An isoleucine on a target helix, next to an aspartate and just ahead of a short loop, offers an exposed hydrophobic patch in largely polar surroundings. The target is a bacterial dinitrogenase iron-molybdenum cofactor biosynthesis protein, possibly one domain of it, and the binder is a 116-residue nanobody. All structures and binding effects here are computed, and none is measured.

Target: MKVIVTSEGKNLDSKVDQRFGRAKYFMLVDTDTMEYQVIDNEAVSQGGGAGVKAAQITIDSGAKVLLTGNVGPNAYEVLKSGGMDIIVGVNGTIREAIQKFKSGELKSEGGPNVASHHGLQ

Starting nanobody: QVQLVESGGGLVRTGGSLRLSCAASGSTEGIIFMKWYRQAPGLQREWIATIYRRRGPEYASSVEGRFTGSRENEETVYLYLNNLEPEDTAVYYCEVFNVFELKYYWGQGTQVTVSS

This is the structural model for those sequences.
Amino acid sequence: MKVIVTSEGKNLDSKVDQRFGRAKYFMLVDTDTMEYQVIDNEAVSQGGGAGVKAAQITIDSGAKVLLTGNVGPNAYEVLKSGGMDIIVGVNGTIREAIQKFKSGELKSEGGPNVASHHGLQ
Amino acid sequence: QVQLVESGGGLVRTGGSLRLSCAASGSTEGIIFMKWYRQAPGLQREWIATIYRRRGPEYASSVEGRFTGSRENEETVYLYLNNLEPEDTAVYYCEVFNVFELKYYWGQGTQVTVSS
């Protein structure tokens, strides 16, 4: 299964990036092989709409599941519409996050975990 | 505003084939995938396919192997219906989500009828 994780760095020992729209990288990981691909987040430099653009990148990657820290309500709607399963509140390293996902320890949230009315869209 | 027009439906015998099309017009820049649904009489709409712009289509298990989606361009997608069965009789709808407007759009649907 392909999973995408927001990451502060370019390897599996990097920390999960807590901001979805402004994450430094997306790590596209095959959970069966642990092979991965690093995708630069071109949305990181955008003013408004970074979350929406990051969601476009995520959907276009082919991943089925997103692991991340926080997602604003606009980005969440785009991801959901694109058929993504969204798991928020994920921390630790990419490797630890993937392991928790594979074990069934992580569960999808019912909605966004960052209040959009505080400036993230 | 996005307008969607489905076409290509019709009456076909069991085992036959049809090509459906969905054409979007208007403010289409926010469309990054297009979905096909169907609704048989008395049933809920059923998702059947998603056509992405940068990866291969996804299909519901009920149609995988018989239906093939493709993209002609950013605004137009096709759904090829092969080996049709009476259970495939439904109105087929195209749906888009415009990511900049955060709004769903549906077409009017195109009827597919599969006779014995």

Numbering runs sequentially along each chain rather than by an antibody scheme. The isoleucine is the target's I59. CDR1 lies against it and target S81, CDR2 runs from it toward target D60 and K64, and CDR3 covers the target's V52, N74 and V78. Substitutions are always in the nanobody, and each variant is compared with the parent, the best design so far.

F33D/Y104N alters CDR1 and CDR3. F33 rests against target I59, S81 and G82, and Y104 hydrogen-bonds to target E77. When the pair is applied, contact with the target is expected to weaken. The variant has no reliable pose. Aspartate puts charge on a nonpolar patch and asparagine may fall short of E77, so either could be responsible.

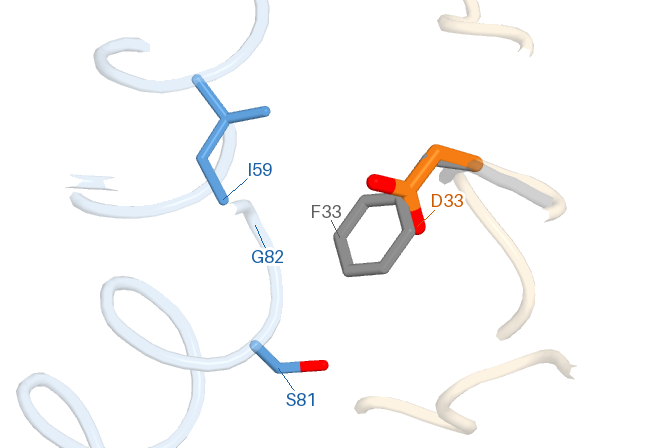
F33D on the parent's pose near target I59, S81 and G82, with the old side chain gray, the new one orange and target residues blue. Throughout, dashed lines are the polar contacts of just the one model drawn; some don't hold up in repeat predictions, and the text doesn't count them.

K35W replaces a CDR1 lysine that hydrogen-bonds to the backbone of target S81. The variant is predicted to bind the target worse. Its placement is uncertain, and a rigid indole seems a poor stand-in for a slender chain delivering an amino group to a backbone carbonyl.

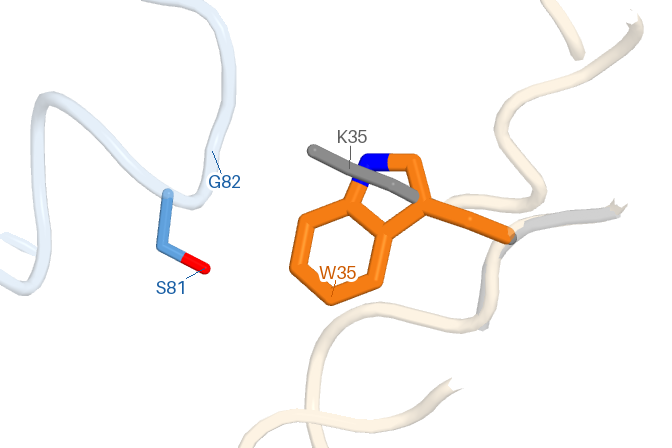
K35W on the parent's pose, beside target S81 and G82.

L102A shortens a CDR3 leucine that leans on target N74. Against the target, it makes for a worse predicted binder. No dependable complex emerges, perhaps because a methyl group covers too little of that helix.

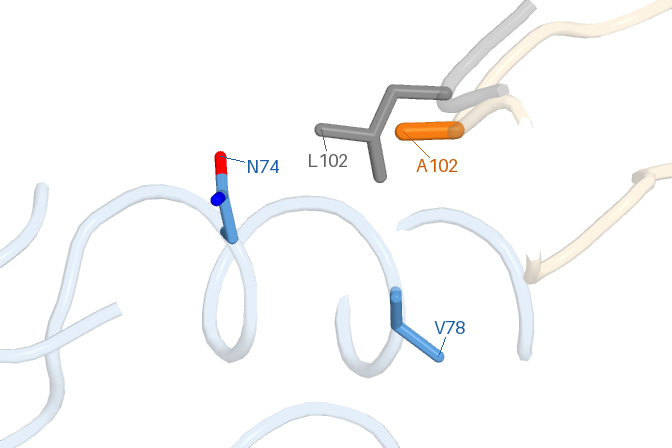
L102A laid onto the parent's pose, with target N74 and V78.

Y52E changes the CDR2 tyrosine lying against target I59. With this substitution, the modelled contact weakens. The binding mode is unresolved, but a carboxylate would be costly to bury against isoleucine and might be repelled by target D60.

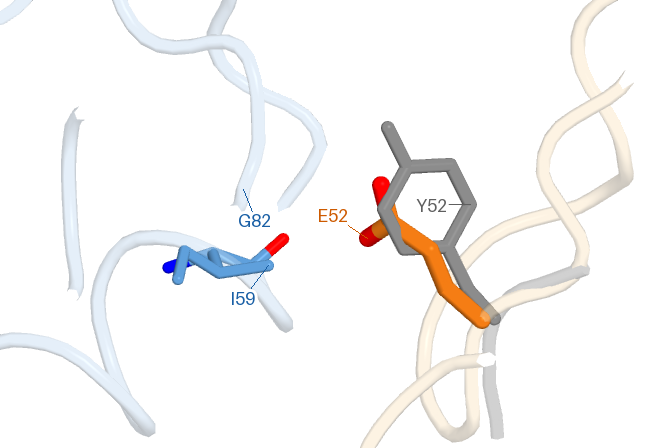
Y52E on the parent's pose, facing target I59 and G82.

Y52F/R54D removes the hydroxyl from the ring on target I59 and reverses the charge of R54, which touches target D60. This variant is expected to bind worse. It finds no convincing pose. Repulsion between the aspartates is a plausible cause, though the substitutions are not separated here.

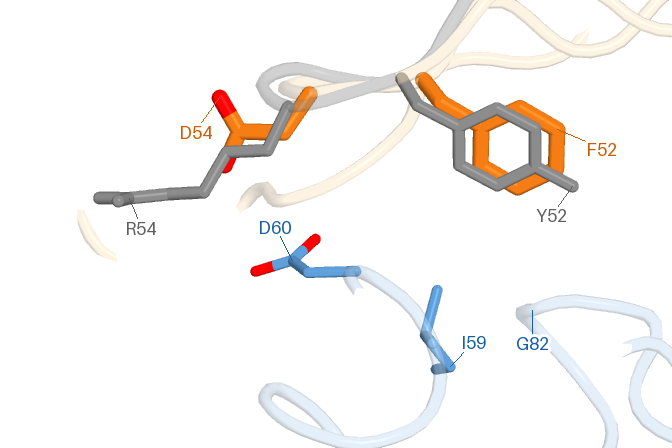
Y52F/R54D with target I59, D60 and G82.

L102K puts a charged side chain where leucine meets target N74. The predicted result is a worse binder. Its contacts are uncertain, but target V52 and V78 are close by, and this nonpolar neighborhood may suit an amino group poorly.

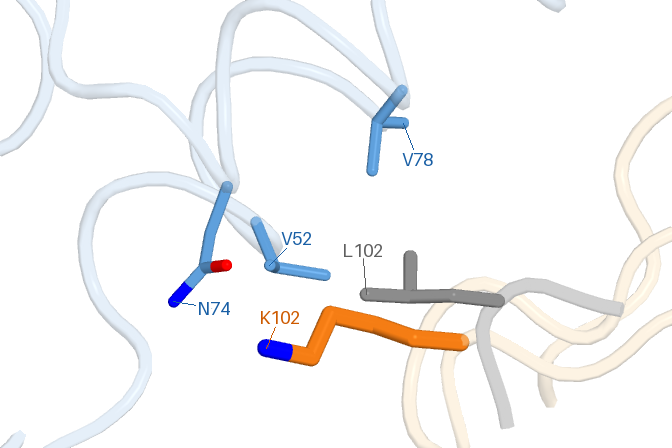
L102K near target V52, N74 and V78.

K35N/L102F changes both the lysine bonded to the backbone of target S81 and the leucine on target N74. When both are applied, contact is predicted to weaken. The nanobody cannot be placed with confidence. Asparagine may be too short for the backbone bond, or phenylalanine too bulky for its spot.

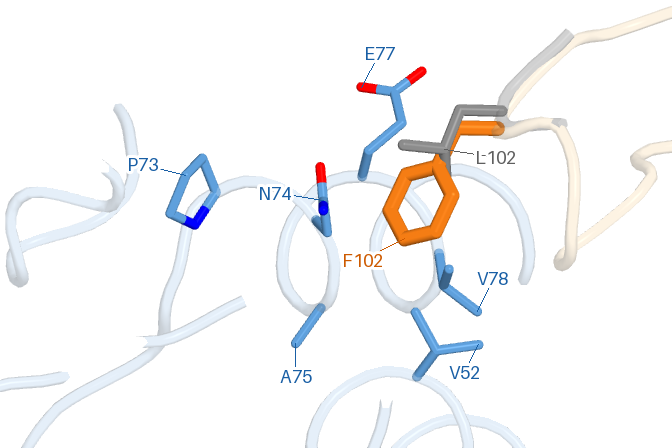
L102F on the parent's pose, among target V52, N74, E77 and V78.

R55L replaces a CDR2 arginine resting on G62 in the target's loop. The variant is predicted to bind worse. There is no trustworthy pose to inspect, though leucine cannot donate hydrogen bonds to the loop's backbone as arginine can.

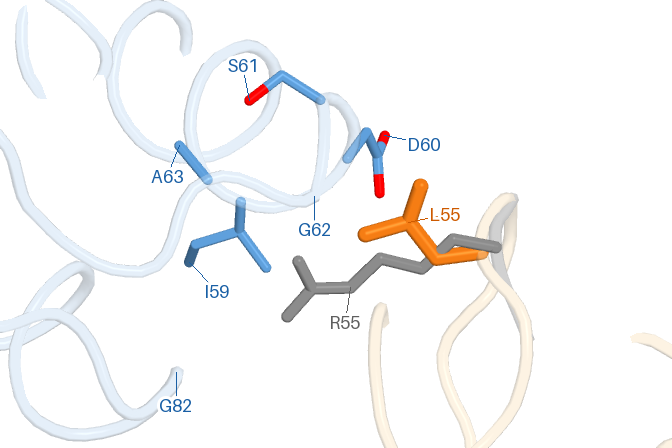
R55L on the parent's pose, beside target I59, D60, G62 and A63.

Y52W/F100N enlarges the ring on target I59 and swaps out a CDR3 phenylalanine that contacts target V52 and K53. Together they make for a better binder in the prediction, and this variant becomes the parent. W52 reaches target G82 as well as I59, while N100 has no stable contact. The pose shifts, and Y104 loses its hydrogen bond to target E77. Wider coverage by the indole could help, as could removing F100, so neither takes sole credit.

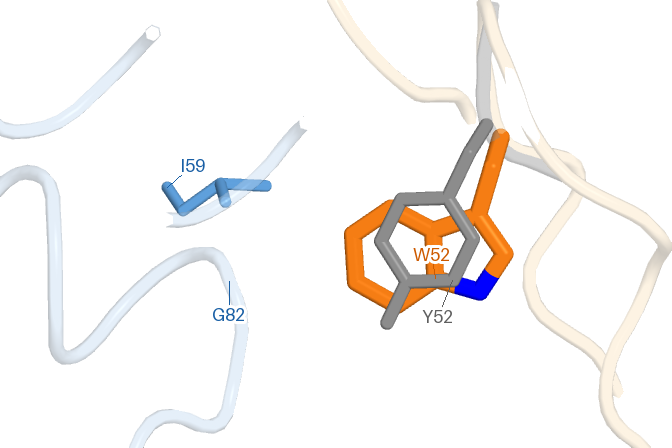
Y52W against target I59 and G82.

R54T removes an arginine that, in the new parent, both touches target D60 and forms a salt bridge with it. With threonine there, contact is expected to weaken sharply. No reliable pose remains. The lost charge pair is one candidate and the fit of a β-branched residue in this loop is another, but the contacts do not settle it.

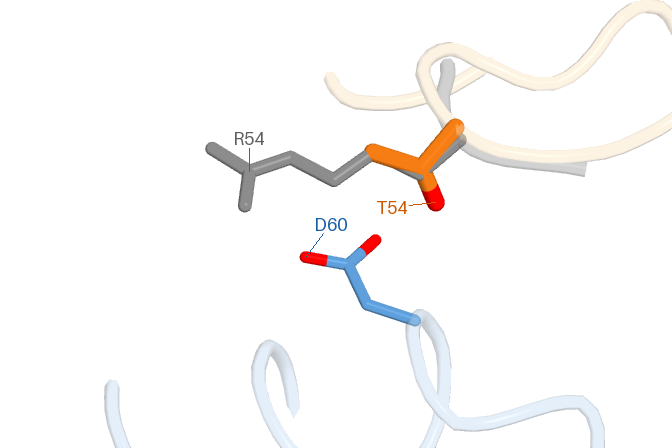
R54T laid onto the parent's pose, next to target D60.

V99T swaps a methyl for a hydroxyl in CDR3, where valine touches target V52, Q56 and V78. The variant is predicted to bind better and is carried forward. T99 gives up V52, stays against Q56 and V78, and gains a hydrogen bond to Q56. Threonine seems to suit this boundary, offering a hydroxyl to the amide and a methyl to the valine with little change in shape.

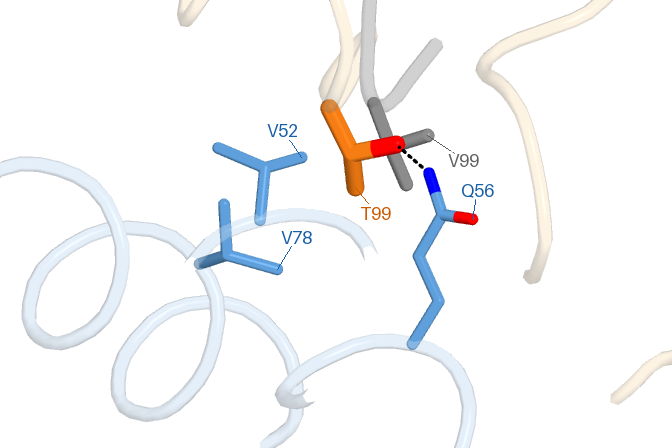
V99T with target V52, Q56 and V78.

R53L/R55K changes two CDR2 arginines. R53 forms a salt bridge with target D60, while R55 lies on target G62, hydrogen-bonds to its backbone and sits near the like-charged target K64. The pair makes for a far worse predicted binder. The pose is uncertain. Leucine cannot keep the salt bridge, and lysine retains the charge near K64 with less hydrogen-bonding versatility, so both are suspect.

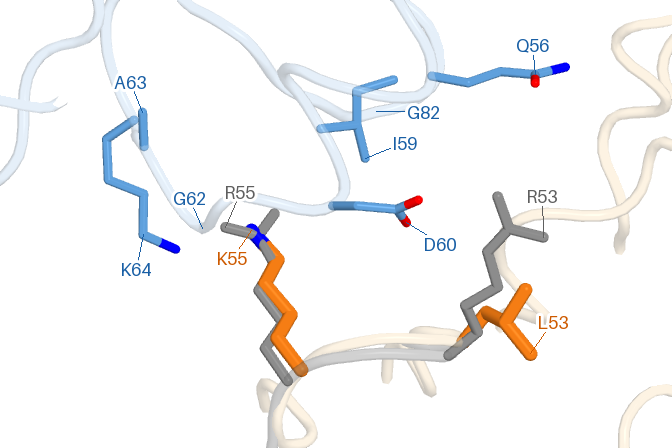
R53L/R55K on the parent's pose, near target D60, G62, A63 and K64.

R54A/Y104L trims the arginine paired with target D60 and replaces a tyrosine that now only grazes target S81. When these are applied, the modelled contact persists about unchanged, and the parent stays. A54 still touches D60, and L104 makes no lasting contact. Unless Y104L offsets a loss, the salt bridge at 54 is dispensable, which suggests that threonine's problem lies in something other than missing charge.

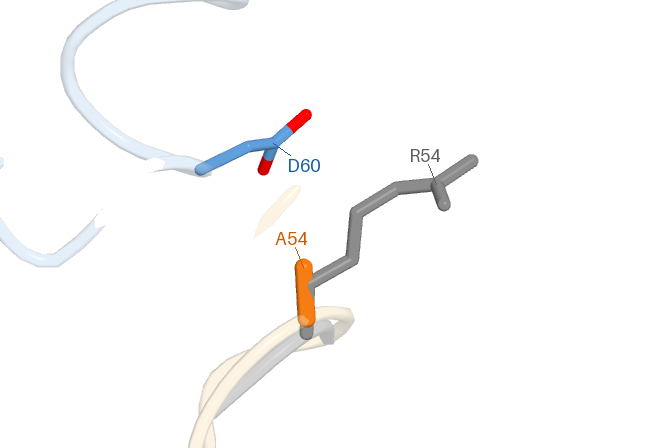
R54A beside target D60.

W52F/R54L shrinks the ring covering target I59 and G82 and puts leucine in place of the arginine paired with target D60. This variant is expected to bind better and becomes the parent. F52 holds I59, L54 lies against D60 without a salt bridge, and R55 loses its bond to the backbone of target G62. These contacts do not explain the gain. Since F52 is acceptable here, R54D looks the likelier fault in Y52F/R54D, although the parents differ.

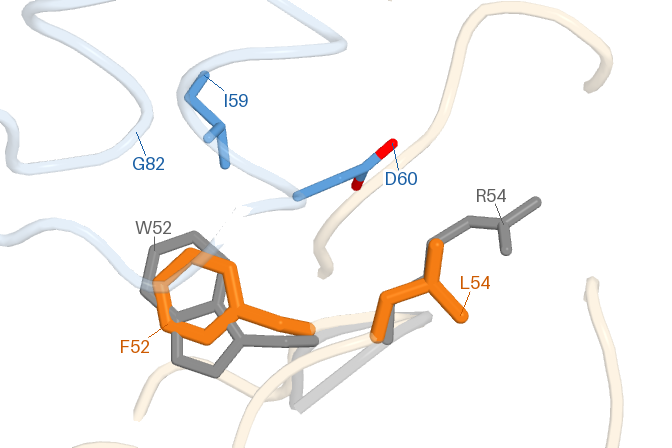
W52F/R54L with target I59, D60 and G82.

F33N/R55H replaces the ring on target I59, S81 and G82, along with the arginine that now rests on target G62 and bonds to the backbone of target A63, close to K64. The computed outcome is a far worse binder. No pose is dependable. Asparagine gives up hydrophobic coverage and histidine gives up reach, in line with earlier losses involving these positions, but their shares are unknown.

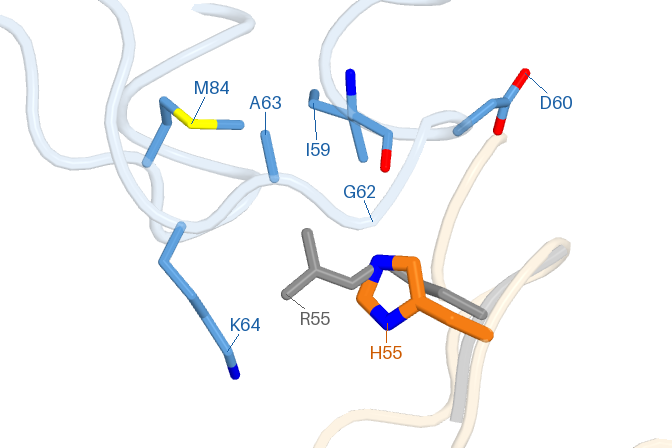
R55H on the parent's pose, near target I59, G62, A63 and K64.

M34K/F97L changes a CDR1 methionine with no stable target contact and a CDR3 phenylalanine spanning target E77, V78 and S81. With both in place, contact is predicted to strengthen, and the pair is kept. K34 also stays off the target, and L97 touches only V78. Y104 regains its hydrogen bond to target E77, while N100 loses one it had picked up with target Q56. The smaller leucine may let CDR3 settle differently, though an indirect effect of K34 is possible.

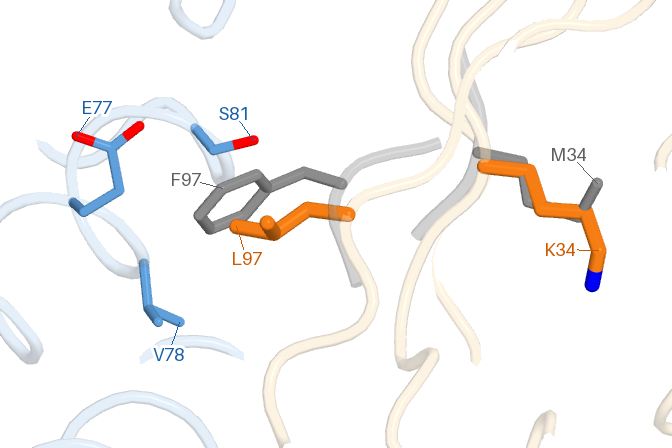
M34K/F97L, shown with target E77, V78 and S81.

L97V shortens the leucine resting on target V78. The variant is predicted to bind worse. V97 no longer reaches V78 and merely brushes target S81, while N100 recovers its bond to target Q56. That bond apparently does not make up for the lost hydrophobic contact.

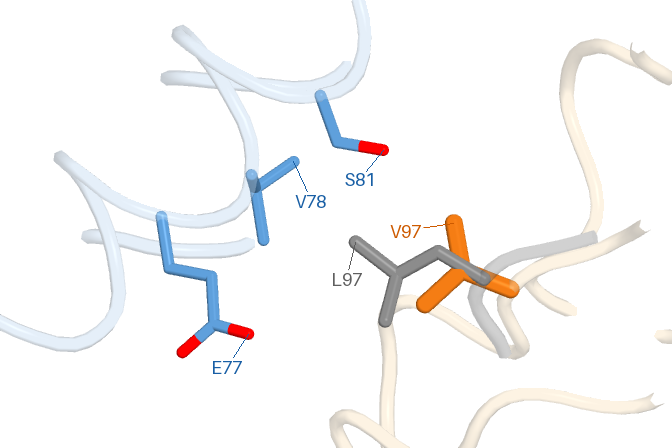
L97V near target E77, V78 and S81.

T50S/L102F removes a methyl from the CDR2 threonine that touches and hydrogen-bonds to target H118, and enlarges the leucine on target N74. Against the target, this makes for a far worse predicted binder. S50 loses steady contact, while F102 spreads over target V52, N74, E77 and V78. Losing H118 may be costly, or the ring may crowd the interface, as K35N/L102F also allows. Touching more residues evidently does not guarantee a better design.

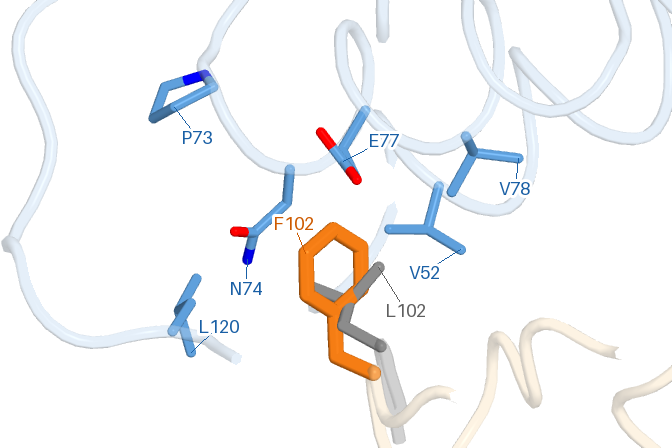
L102F among target V52, N74, E77 and V78.

The best design overall is the M34K/F97L variant, which differs from the start by M34K/Y52F/R54L/F97L/V99T/F100N. It is predicted to bind far better than the starting nanobody, and its interface is modelled with confidence.

Final nanobody: QVQLVESGGGLVRTGGSLRLSCAASGSTEGIIFKKWYRQAPGLQREWIATIFRLRGPEYASSVEGRFTGSRENEETVYLYLNNLEPEDTAVYYCEVLNTNELKYYWGQGTQVTVSS

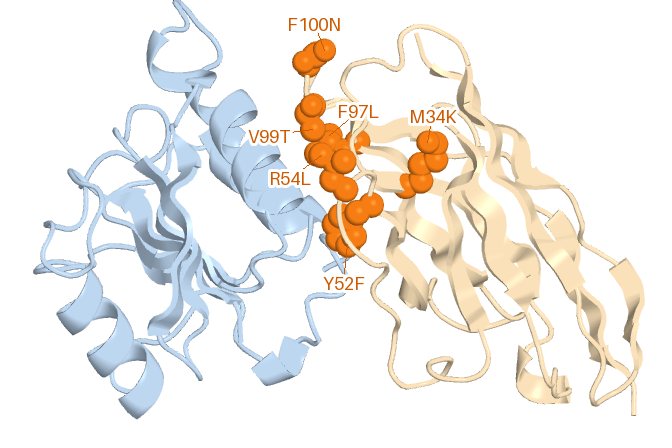
The final complex, with the target pale blue, the binder pale orange and side chains that differ from the start as orange spheres.

The predictions favor a hydrophobic center over target I59 and G82, made of aromatic rings at binder positions 33 and 52, with I32 alongside on I59. Over the neighboring helices they favor moderate size: leucine at 97 reaching target V78, leucine at 102 on target N74, and threonine at 99 bonding to target Q56. Position 100 can do without a ring, and position 54 accepts leucine against target D60.

Around that center, the favored design keeps long polar side chains. Binder K35 bonds to target S81, R53 pairs with target D60, R55 reaches the backbone of target I59 and A63, and Y104 bonds to target E77. Binder E58 pairs with target K64 and joins T50 and framework W47 at target H118. Of these, only K35 and R55 are substituted alone, so support for the rest is less direct.

The predictions argue against acidic residues facing target I59 or D60, threonine at binder position 54, valine at 97, and replacing K35 or R55. At 102, the smaller, charged and aromatic alternatives all appear in weaker predicted binders, leaving leucine the favored choice.